Side-chain swaps in a minibinder against a DcrB-related protein

The surface that the binder covered on its target, a DcrB-related protein from Dermacoccaceae, was a face of beta strands bordered by loops and a helix. It mixed polar side chains with hydrophobic ones. The 70-residue binder met it mainly through its third helix and the tail that followed, with some help from its second helix. All structures and binding outcomes here were computed rather than measured.

Target sequence: MTKPSGWSKASVPNAQISLAIKADAQTDGVFTNLNVTSAPAASGQDVSAYTSAGATQMRQQGATVTPVADRKIGGEDAKGYLVERTYSGAKLAQTQYFVQKGSTVYIATMTSAASQKANADSTMNSILGSWTWTK

Starting binder: QSPATKEERDEFFKQVDELLEILKKRNIPGFIKIIEELKEEAKKAKYIKDFQDELQFYEIYFSANFFILN

Modelled complex:
Amino acid sequence: MTKPSGWSKASVPNAQISLAIKADAQTDGVFTNLNVTSAPAASGQDVSAYTSAGATQMRQQGATVTPVADRKIGGEDAKGYLVERTYSGAKLAQTQYFVQKGSTVYIATMTSAASQKANADSTMNSILGSWTWTK
Amino acid sequence: QSPATKEERDEFFKQVDELLEILKKRNIPGFIKIIEELKEEAKKAKYIKDFQDELQFYEIYFSANFFILN
């Protein structure tokens, strides 16, 4: 994948993180960033179940969570939602997509200030639209 | 940028310690190490703005991925 101009890899320590990139500077108090986190897929669960669990957890944190259109990521079906919340005075928009490849579930999360959601969506779509699996 | 006041530094380190407590309860050692290193570098620094911004980044990341991280 090609990083947007003015973005760099973020320092992240966990083998569960396949990608972490962020803008070099904040906009409206937030570093726009995309991360992809993974975990082993639990037997008998599907992408819909993971997506529902994520939405529940974000709602429990006080966020407004609304579905977004299904999409493909690397040829696999993905489901997702938009999270809207305030964190330390900053209004955030976070779009999370859940996709399974083999025995692994991946969660792609784009984060931006709410004011930058349209730009963040464009960047997320560009990166995920060109996503390829390493195996 | 201006050097941080004692009050601003105290509040920053309080926030760092609160996040470390959460990470330790969840046993997420990779993030514990990163936040501990951030804490130690901030102790040496005259200006803490970059450390405040980096802490915010990790807090937002962790809260959005809380249910899947171990």
């Amino acid at each position: 994948m090609t990083k947007p101009s003015g973005w760099s890899k973020a320092s992240v320590p966990n083998a569960q993180i396949s990608l972490a990139i962020k803008a070099d500077a904040q906009t409206d108090g937030v570093f726009t960033n995309l991360n992809v986190t993974s975990a082993p897929a639990a037997s008998g669960q599907d992408v819909s179940a993971y997506t529902s669990a994520g939405a529940t957890q974000m709602r429990q944190q006080g966020a407004t969570v609304t579905p977004v259109a299904d999409r493909k990521i690397g040829g696999e079906d993905a489901k997702g939602y938009l999270v809207e919340r305030t964190y330390s005075g900053a209004k955030l928009a976070q779009t999370q997509y859940f996709v399974q490849k083999g025995s692994t579930v991946y969660i792609a999360t784009m984060t931006s200030a709410a004011s930058q959601k349209a730009n963040a969506d464009s960047t997320m779509n560009s990166i995920l639209g060109s996503w390829t699996w390493t195996k | 940028q201006s050097p941080a006041t004692k009050e601003e530094r105290d509040e920053f380190f309080k926030q760092v310690d609160e996040l470390l407590e959460i990470l330790k309860k969840r046993n997420i050692p990779g993030f514990i190490k990163i936040i501990e290193e951030l804490k130690e570098e901030a102790k040496k620094a005259k200006y803490i703005k970059d450390f405040q911004d980096e802490l915010q980044f990790y807090e937002i990341y962790f809260s959005a991925n809380f249910f899947i991280l171990n």

Each mutant was made from, and compared with, the best design up to that point, called the parent sequence.

1. The swap Phe66Tyr added a hydroxyl to a ring in the binder's tail that lay against Gln57 of the target helix. Predicted binding was essentially unchanged, and the parent sequence was kept. The tyrosine only grazed Gln57, and binder Ile68 lost a backbone hydrogen bond to target Gln16, suggesting that neither contact was critical.

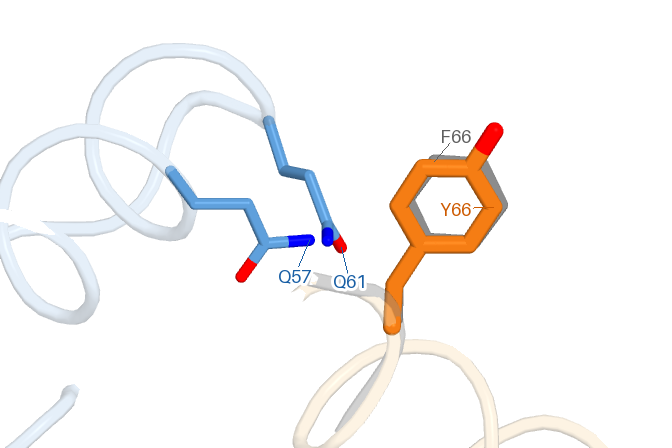
Phe66Tyr near target Gln57 and Gln61, with the old side chain in gray, the new one in orange and target residues in blue. Dashes in these pictures mark polar contacts in a single prediction; the description keeps to bonds found in a majority of the models.

2. Asp53Leu and Ile60Val both changed the third helix. Asp53 had touched target Phe31 and hydrogen-bonded to Gln26, while Ile60 had rested on target Tyr87 and Leu92, its backbone bonded to Arg85. The mutant underperformed in silico and was dropped. Leu53 kept only the Phe31 contact, Val60 touched Thr111 instead of its old partners, and binder Gln56 and Glu59 lost hydrogen bonds to Gln26 and Tyr87. Removing a polar anchor or shortening a hydrophobic one could each explain the result.

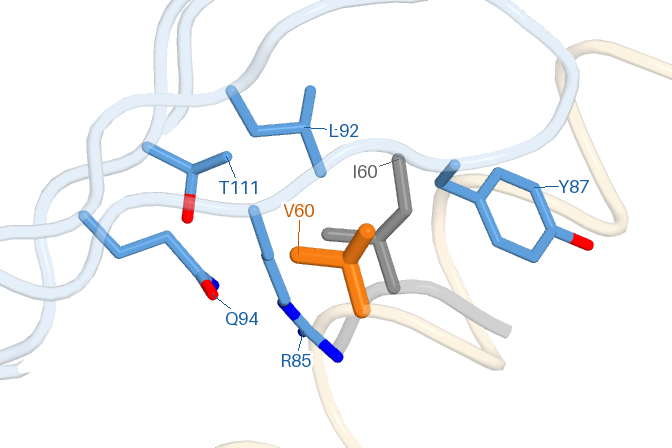
Ile60Val with target Arg85, Tyr87, Leu92 and Thr111.

3. Ala64Val and Asn65Ser came together at the end of that helix. The backbone of Ala64 had bonded to target Gln96, and Asn65 had sat loosely near target Asn35 and Thr37. By the score, the pair was inferior to the parent sequence. Both new residues made only faint contact, and the Gln96 bond disappeared. A branched valine may have been awkward so close to the sheet, or serine too short to be useful.

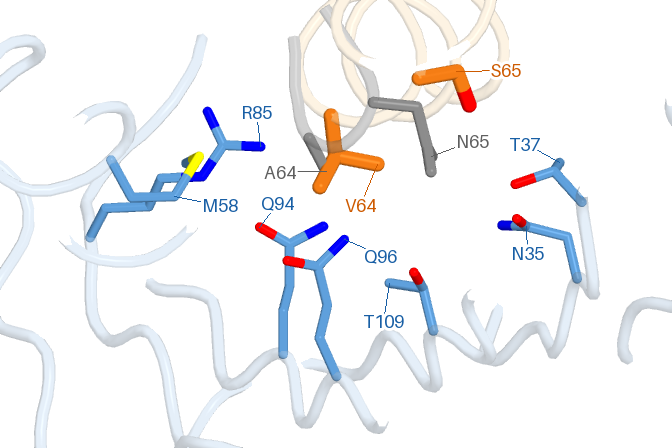
Ala64Val and Asn65Ser with target Asn35, Thr37, Arg85, Gln96 and Thr109.

4. Ile60Val was combined with Ser63Gly. Ile60 had leaned on target Tyr87 and Leu92, and Ser63 had hydrogen-bonded to target Arg85 and, through its backbone, Gln61. The swaps were predicted to destabilize the complex severely. No reliable binding arrangement emerged. Glycine removes the hydroxyl and tends to loosen helices, which may have compounded the shortening at position 60.

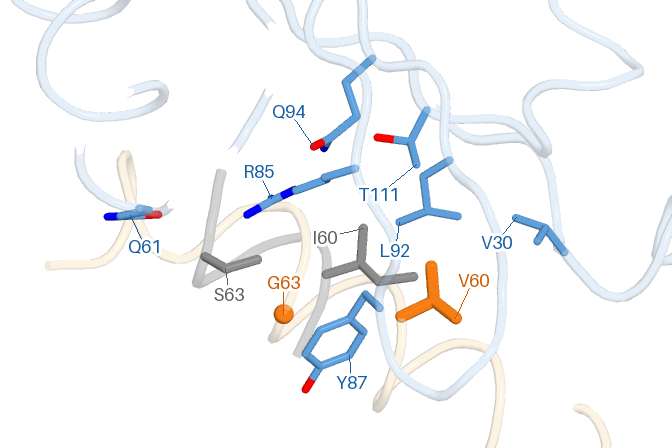
Ile60Val and Ser63Gly with target Gln61, Arg85, Tyr87 and Leu92.

5. Tyr61Lys accompanied Phe66Tyr. Tyr61 had contacted target Ile17 and Asn35 and hydrogen-bonded to Thr37, while Phe66 had touched target Gln57. Predicted binding was greatly reduced, and the binder could not be placed with confidence. Since Phe66Tyr alone had been neutral, the likelier cause was the lysine, which put a flexible, charged chain where a ring had covered uncharged residues.

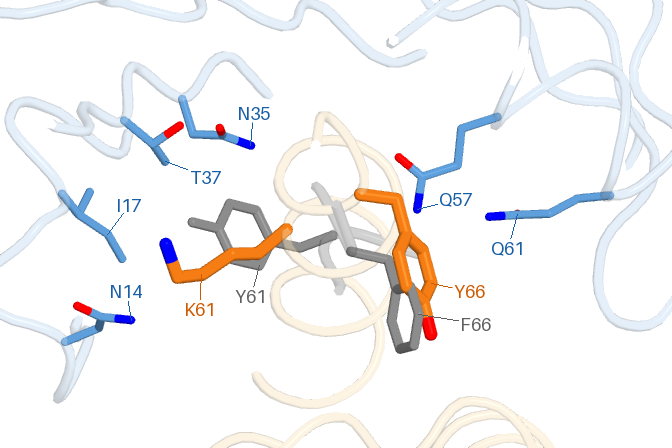
Tyr61Lys and Phe66Tyr with target Ile17, Asn35, Thr37 and Gln57.

6. Asn65Lys and Phe67Trp enlarged two tail residues. Asn65 had been lightly engaged with the sheet, whereas Phe67 had nestled against target Gly54, Gln57 and Phe98. This mutant was far inferior by the score and gave no trustworthy model of the complex. The indole may have been too big for the space between helix and sheet, or the lysine poorly suited to its uncharged surroundings.

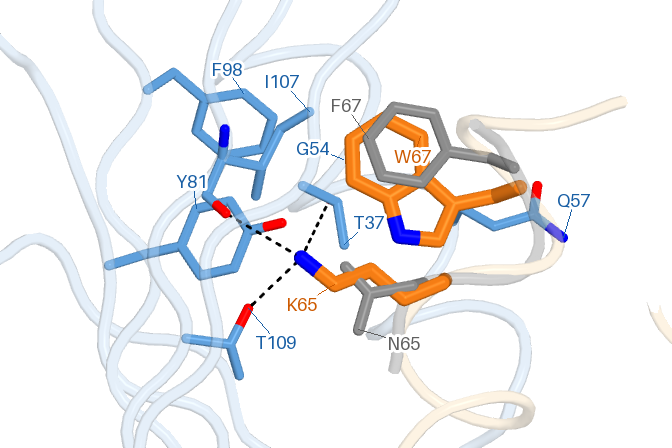
Phe67Trp and Asn65Lys with target Thr37, Gly54, Gln57, Phe98 and Ile107.

7. Ser63Arg and Ala64Leu replaced two small residues, which had bonded to target Gln61 and Arg85, and to Gln96, respectively. Together they were predicted to impair binding heavily. The binder's position was too uncertain to read contacts from. Repulsion between the new arginine and target Arg85 was plausible, as was crowding by the leucine.

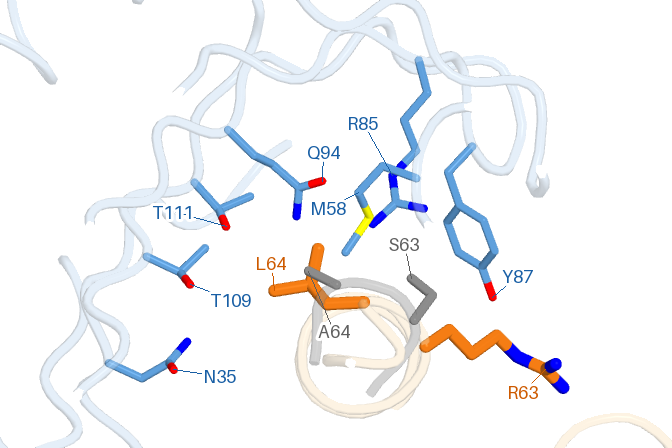
Ala64Leu and Ser63Arg with target Met58, Arg85, Tyr87 and Thr109.

8. Phe31Asn removed a ring in the binder's second helix that had lain on target Pro13 and Ile17. The mutant performed about as well in silico as the parent sequence, which stayed in place. Asn31 merely brushed Pro13, but binder Phe57 and Tyr61 picked up target Val12, and Phe62 reached Pro13. These gains may have offset the missing ring and the other losses, including the bond from Tyr61 to Thr37.

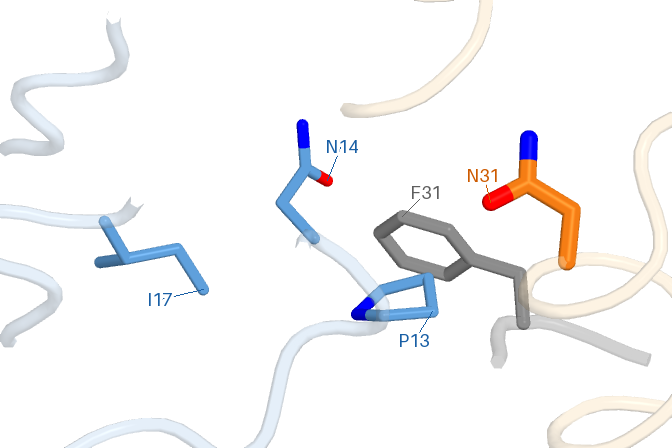
Phe31Asn with target Pro13, Asn14 and Ile17.

9. Tyr61Gln put an amide in place of the ring that had spanned target Ile17, Asn35 and Thr37. Predicted binding was reduced. The glutamine did hydrogen-bond to target Asn33 and Asn35, but binder Gln56 lost its bonds to Gln26 and the Gly29 backbone. New hydrogen bonds apparently could not replace a broad aromatic surface on the sheet.

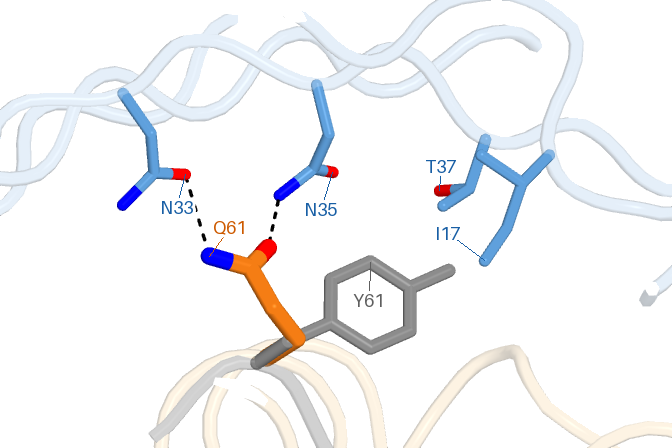
Tyr61Gln with target Ile17, Asn33, Asn35 and Thr37.

10. Ile34Gln was paired with Ile60Val. Ile34, in the second helix, had covered target Val12 and Pro13, and Ile60 had contacted Tyr87 and Leu92. The parent sequence outperformed this mutant in silico. Val60 kept its partners here and added Thr111, while Gln34 retained only Pro13. A polar residue on that hydrophobic loop was a reasonable suspect, although the valine could not be cleared.

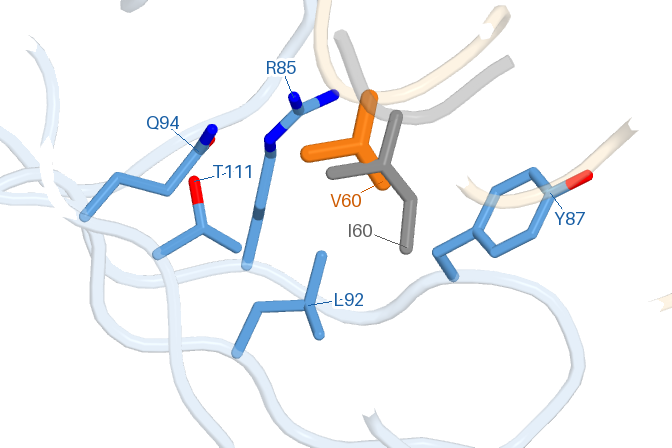
Ile60Val with target Arg85, Tyr87, Leu92 and Thr111.

11. Tyr58Lys replaced a third-helix residue that had hydrogen-bonded to the backbone of target Ser11. The swap was predicted to impair binding. Lys58 lost that bond and hardly reached Pro13, while binder Glu59 traded its hydrogen bond with Tyr87 for a salt bridge with Arg85. The rigid tyrosine had probably held the target loop in a way that lysine could not.

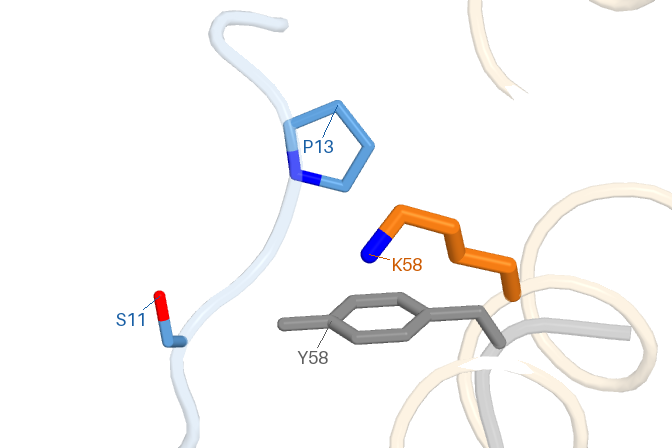
Tyr58Lys with target Ser11 and Pro13.

12. Phe57Tyr added a hydroxyl to the binder ring that sat on target Ala10, Lys22 and Asn33. Predicted binding was improved, and this mutant became the parent sequence. The tyrosine touched the same residues, so the contacts did not explain the gain. A hydroxyl may simply have suited the partly polar surroundings.

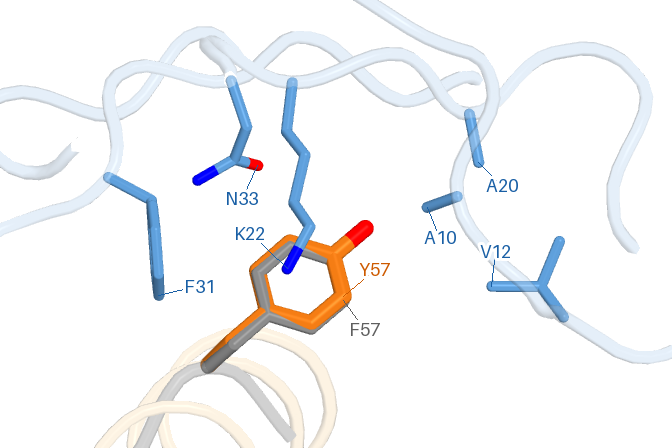
Phe57Tyr with target Ala10, Lys22 and Asn33.

13. Tyr61Phe and Ile68Gln were introduced together. Tyr61 had touched target Ile17 and Asn35 and bonded to Thr37. Ile68 had lain on target Thr37, Ala39 and Ile107, with a backbone bond to Gln16. The mutant was superior by the score, and both swaps were carried forward. Phe61 rested on Asn35 and Thr37, while Gln68 left the sheet and just skimmed target Gln57. Binder Asn65 now hydrogen-bonded to Asn35 and Thr37, and Ala64 reached Met58, though Ile60 lost its bond to Arg85. Removing the hydroxyl may have freed Thr37 for Asn65, or the glutamine may have let the tail resettle, so neither swap could be credited alone.

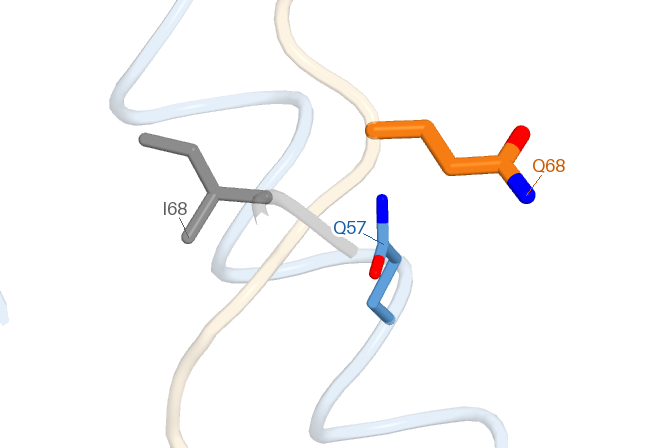
Ile68Gln near target Gln57, with the old binder laid onto the new pose.

14. Gln1Ser changed the binder's N-terminus, which had no lasting target contact, and Phe31Trp enlarged the ring on target Pro13 and Ile17. The mutant underperformed badly in silico. Ser1 stayed clear of the target, and Trp31 added a contact with Val12. However, binder Glu54 lost a salt bridge to target Lys22, and Ala64 lost Met58. The bulkier ring may have nudged the third helix out of position.

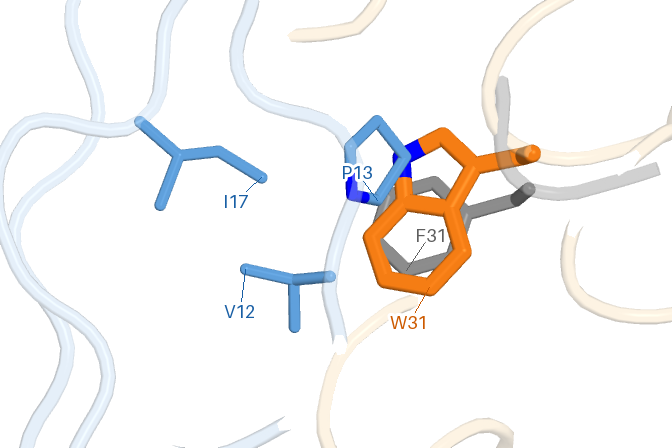
Phe31Trp with target Val12, Pro13 and Ile17.

15. Asn65Arg replaced the tail amide that had been bonding to target Asn35 and Thr37. It was predicted to destabilize the complex greatly. The binder shifted, both bonds vanished, and Arg65 made a backbone bond to target Gln57 instead. The Lys22 salt bridge and the contact between Ala64 and Met58 also went. Along with the serine and lysine mutants, this suggested that the site suited asparagine's length and neutral amide.

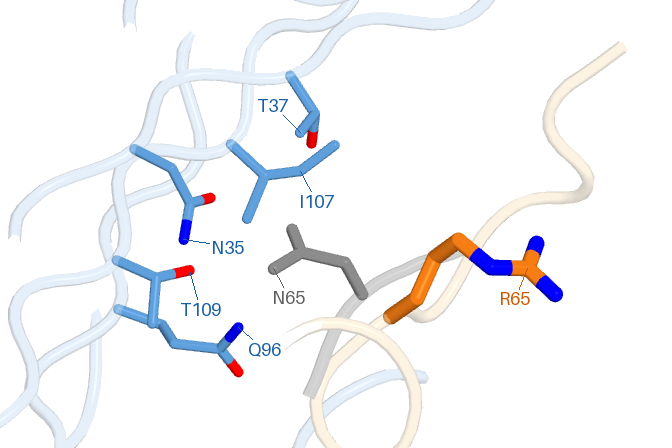
Asn65Arg with target Asn35, Thr37, Gln96 and Ile107.

16. Phe31Trp was combined with Ser63Asp. Phe31 had touched target Pro13 and Ile17, and Ser63 had bonded to target Gln61 and Arg85. Predicted binding was reduced. Trp31 again added Val12 and Ala64 again lost Met58, while Asp63 formed a salt bridge with Arg85 but no bond to Gln61. The drop was smaller than in mutant 14, so the charge pairing may have offset some of the tryptophan's cost.

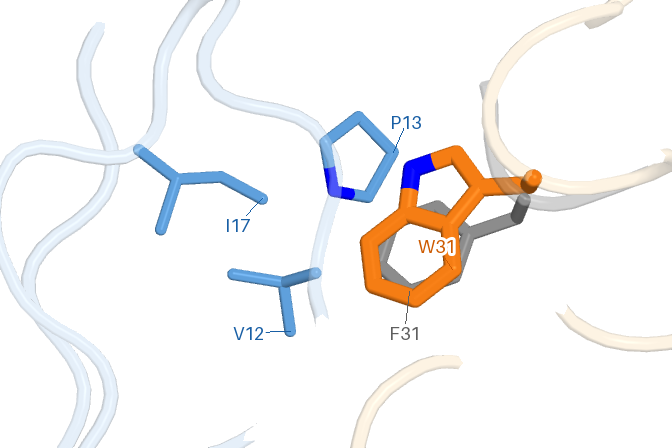
Phe31Trp beside target Val12, Pro13 and Ile17.

17. Phe31Trp was made alone, replacing the ring on target Pro13 and Ile17. By the score it was far inferior to the parent sequence. The tryptophan touched only Pro13, and the links from binder Glu54 to Lys22 and from Ala64 to Met58 were lost. This isolated the swap as sufficient for a large predicted loss. Because the smaller asparagine had been tolerated, excess bulk was the likely problem.

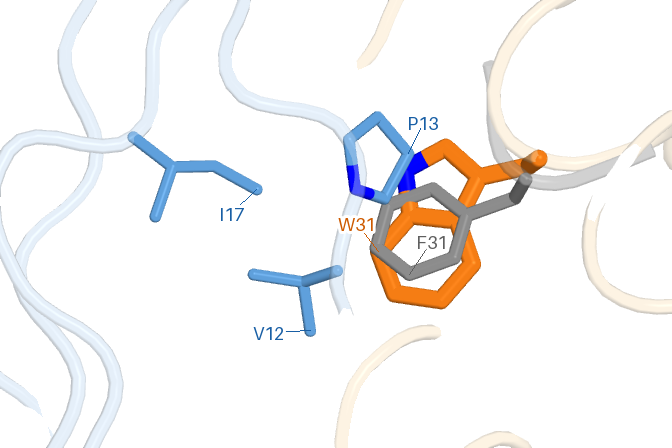
Phe31Trp and the target loop residues Val12, Pro13 and Ile17.

The best design overall was mutant 13, carrying Phe57Tyr, Tyr61Phe and Ile68Gln. It far outperformed the starting binder in silico, and its interface was modelled with confidence.

Final binder: QSPATKEERDEFFKQVDELLEILKKRNIPGFIKIIEELKEEAKKAKYIKDFQDELQYYEIFFSANFFQLN

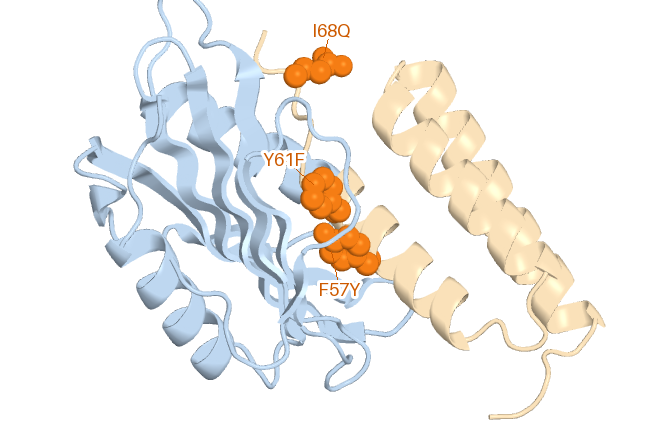
The final complex, with the target in pale blue, the binder in pale orange and the side chains that differ from the start as orange spheres.

For this target, the predictions favored aromatic residues along the binder's third helix: tyrosine at 57 over target Ala10, Lys22 and Asn33, tyrosine at 58 reaching the Ser11 backbone, and a ring at 61 over Asn35 and Thr37, with no need for a hydroxyl. Hydrophobic support came from binder Ile34 on Val12 and Pro13, Ile60 on Tyr87 and Leu92, Phe67 between the target helix and Phe98, and Leu69 on Ala39, Tyr50 and Ile107. Position 68 could be polar, at least alongside Phe61.

The favored design also kept small residues at 63 and 64, and asparagine at 65 to bond with target Asn35 and Thr37. Around the edge, binder Glu54 paired with Lys22, Gln56 with Gln26 and Gly29, and Glu59 with Tyr87. The predictions argued most directly against tryptophan at 31, lysine at 58, glutamine at 61 and arginine at 65. Valine at 60, lysine at 61, glycine or arginine at 63 and larger residues at 64 or 67 also fared poorly, but were only tested alongside other swaps.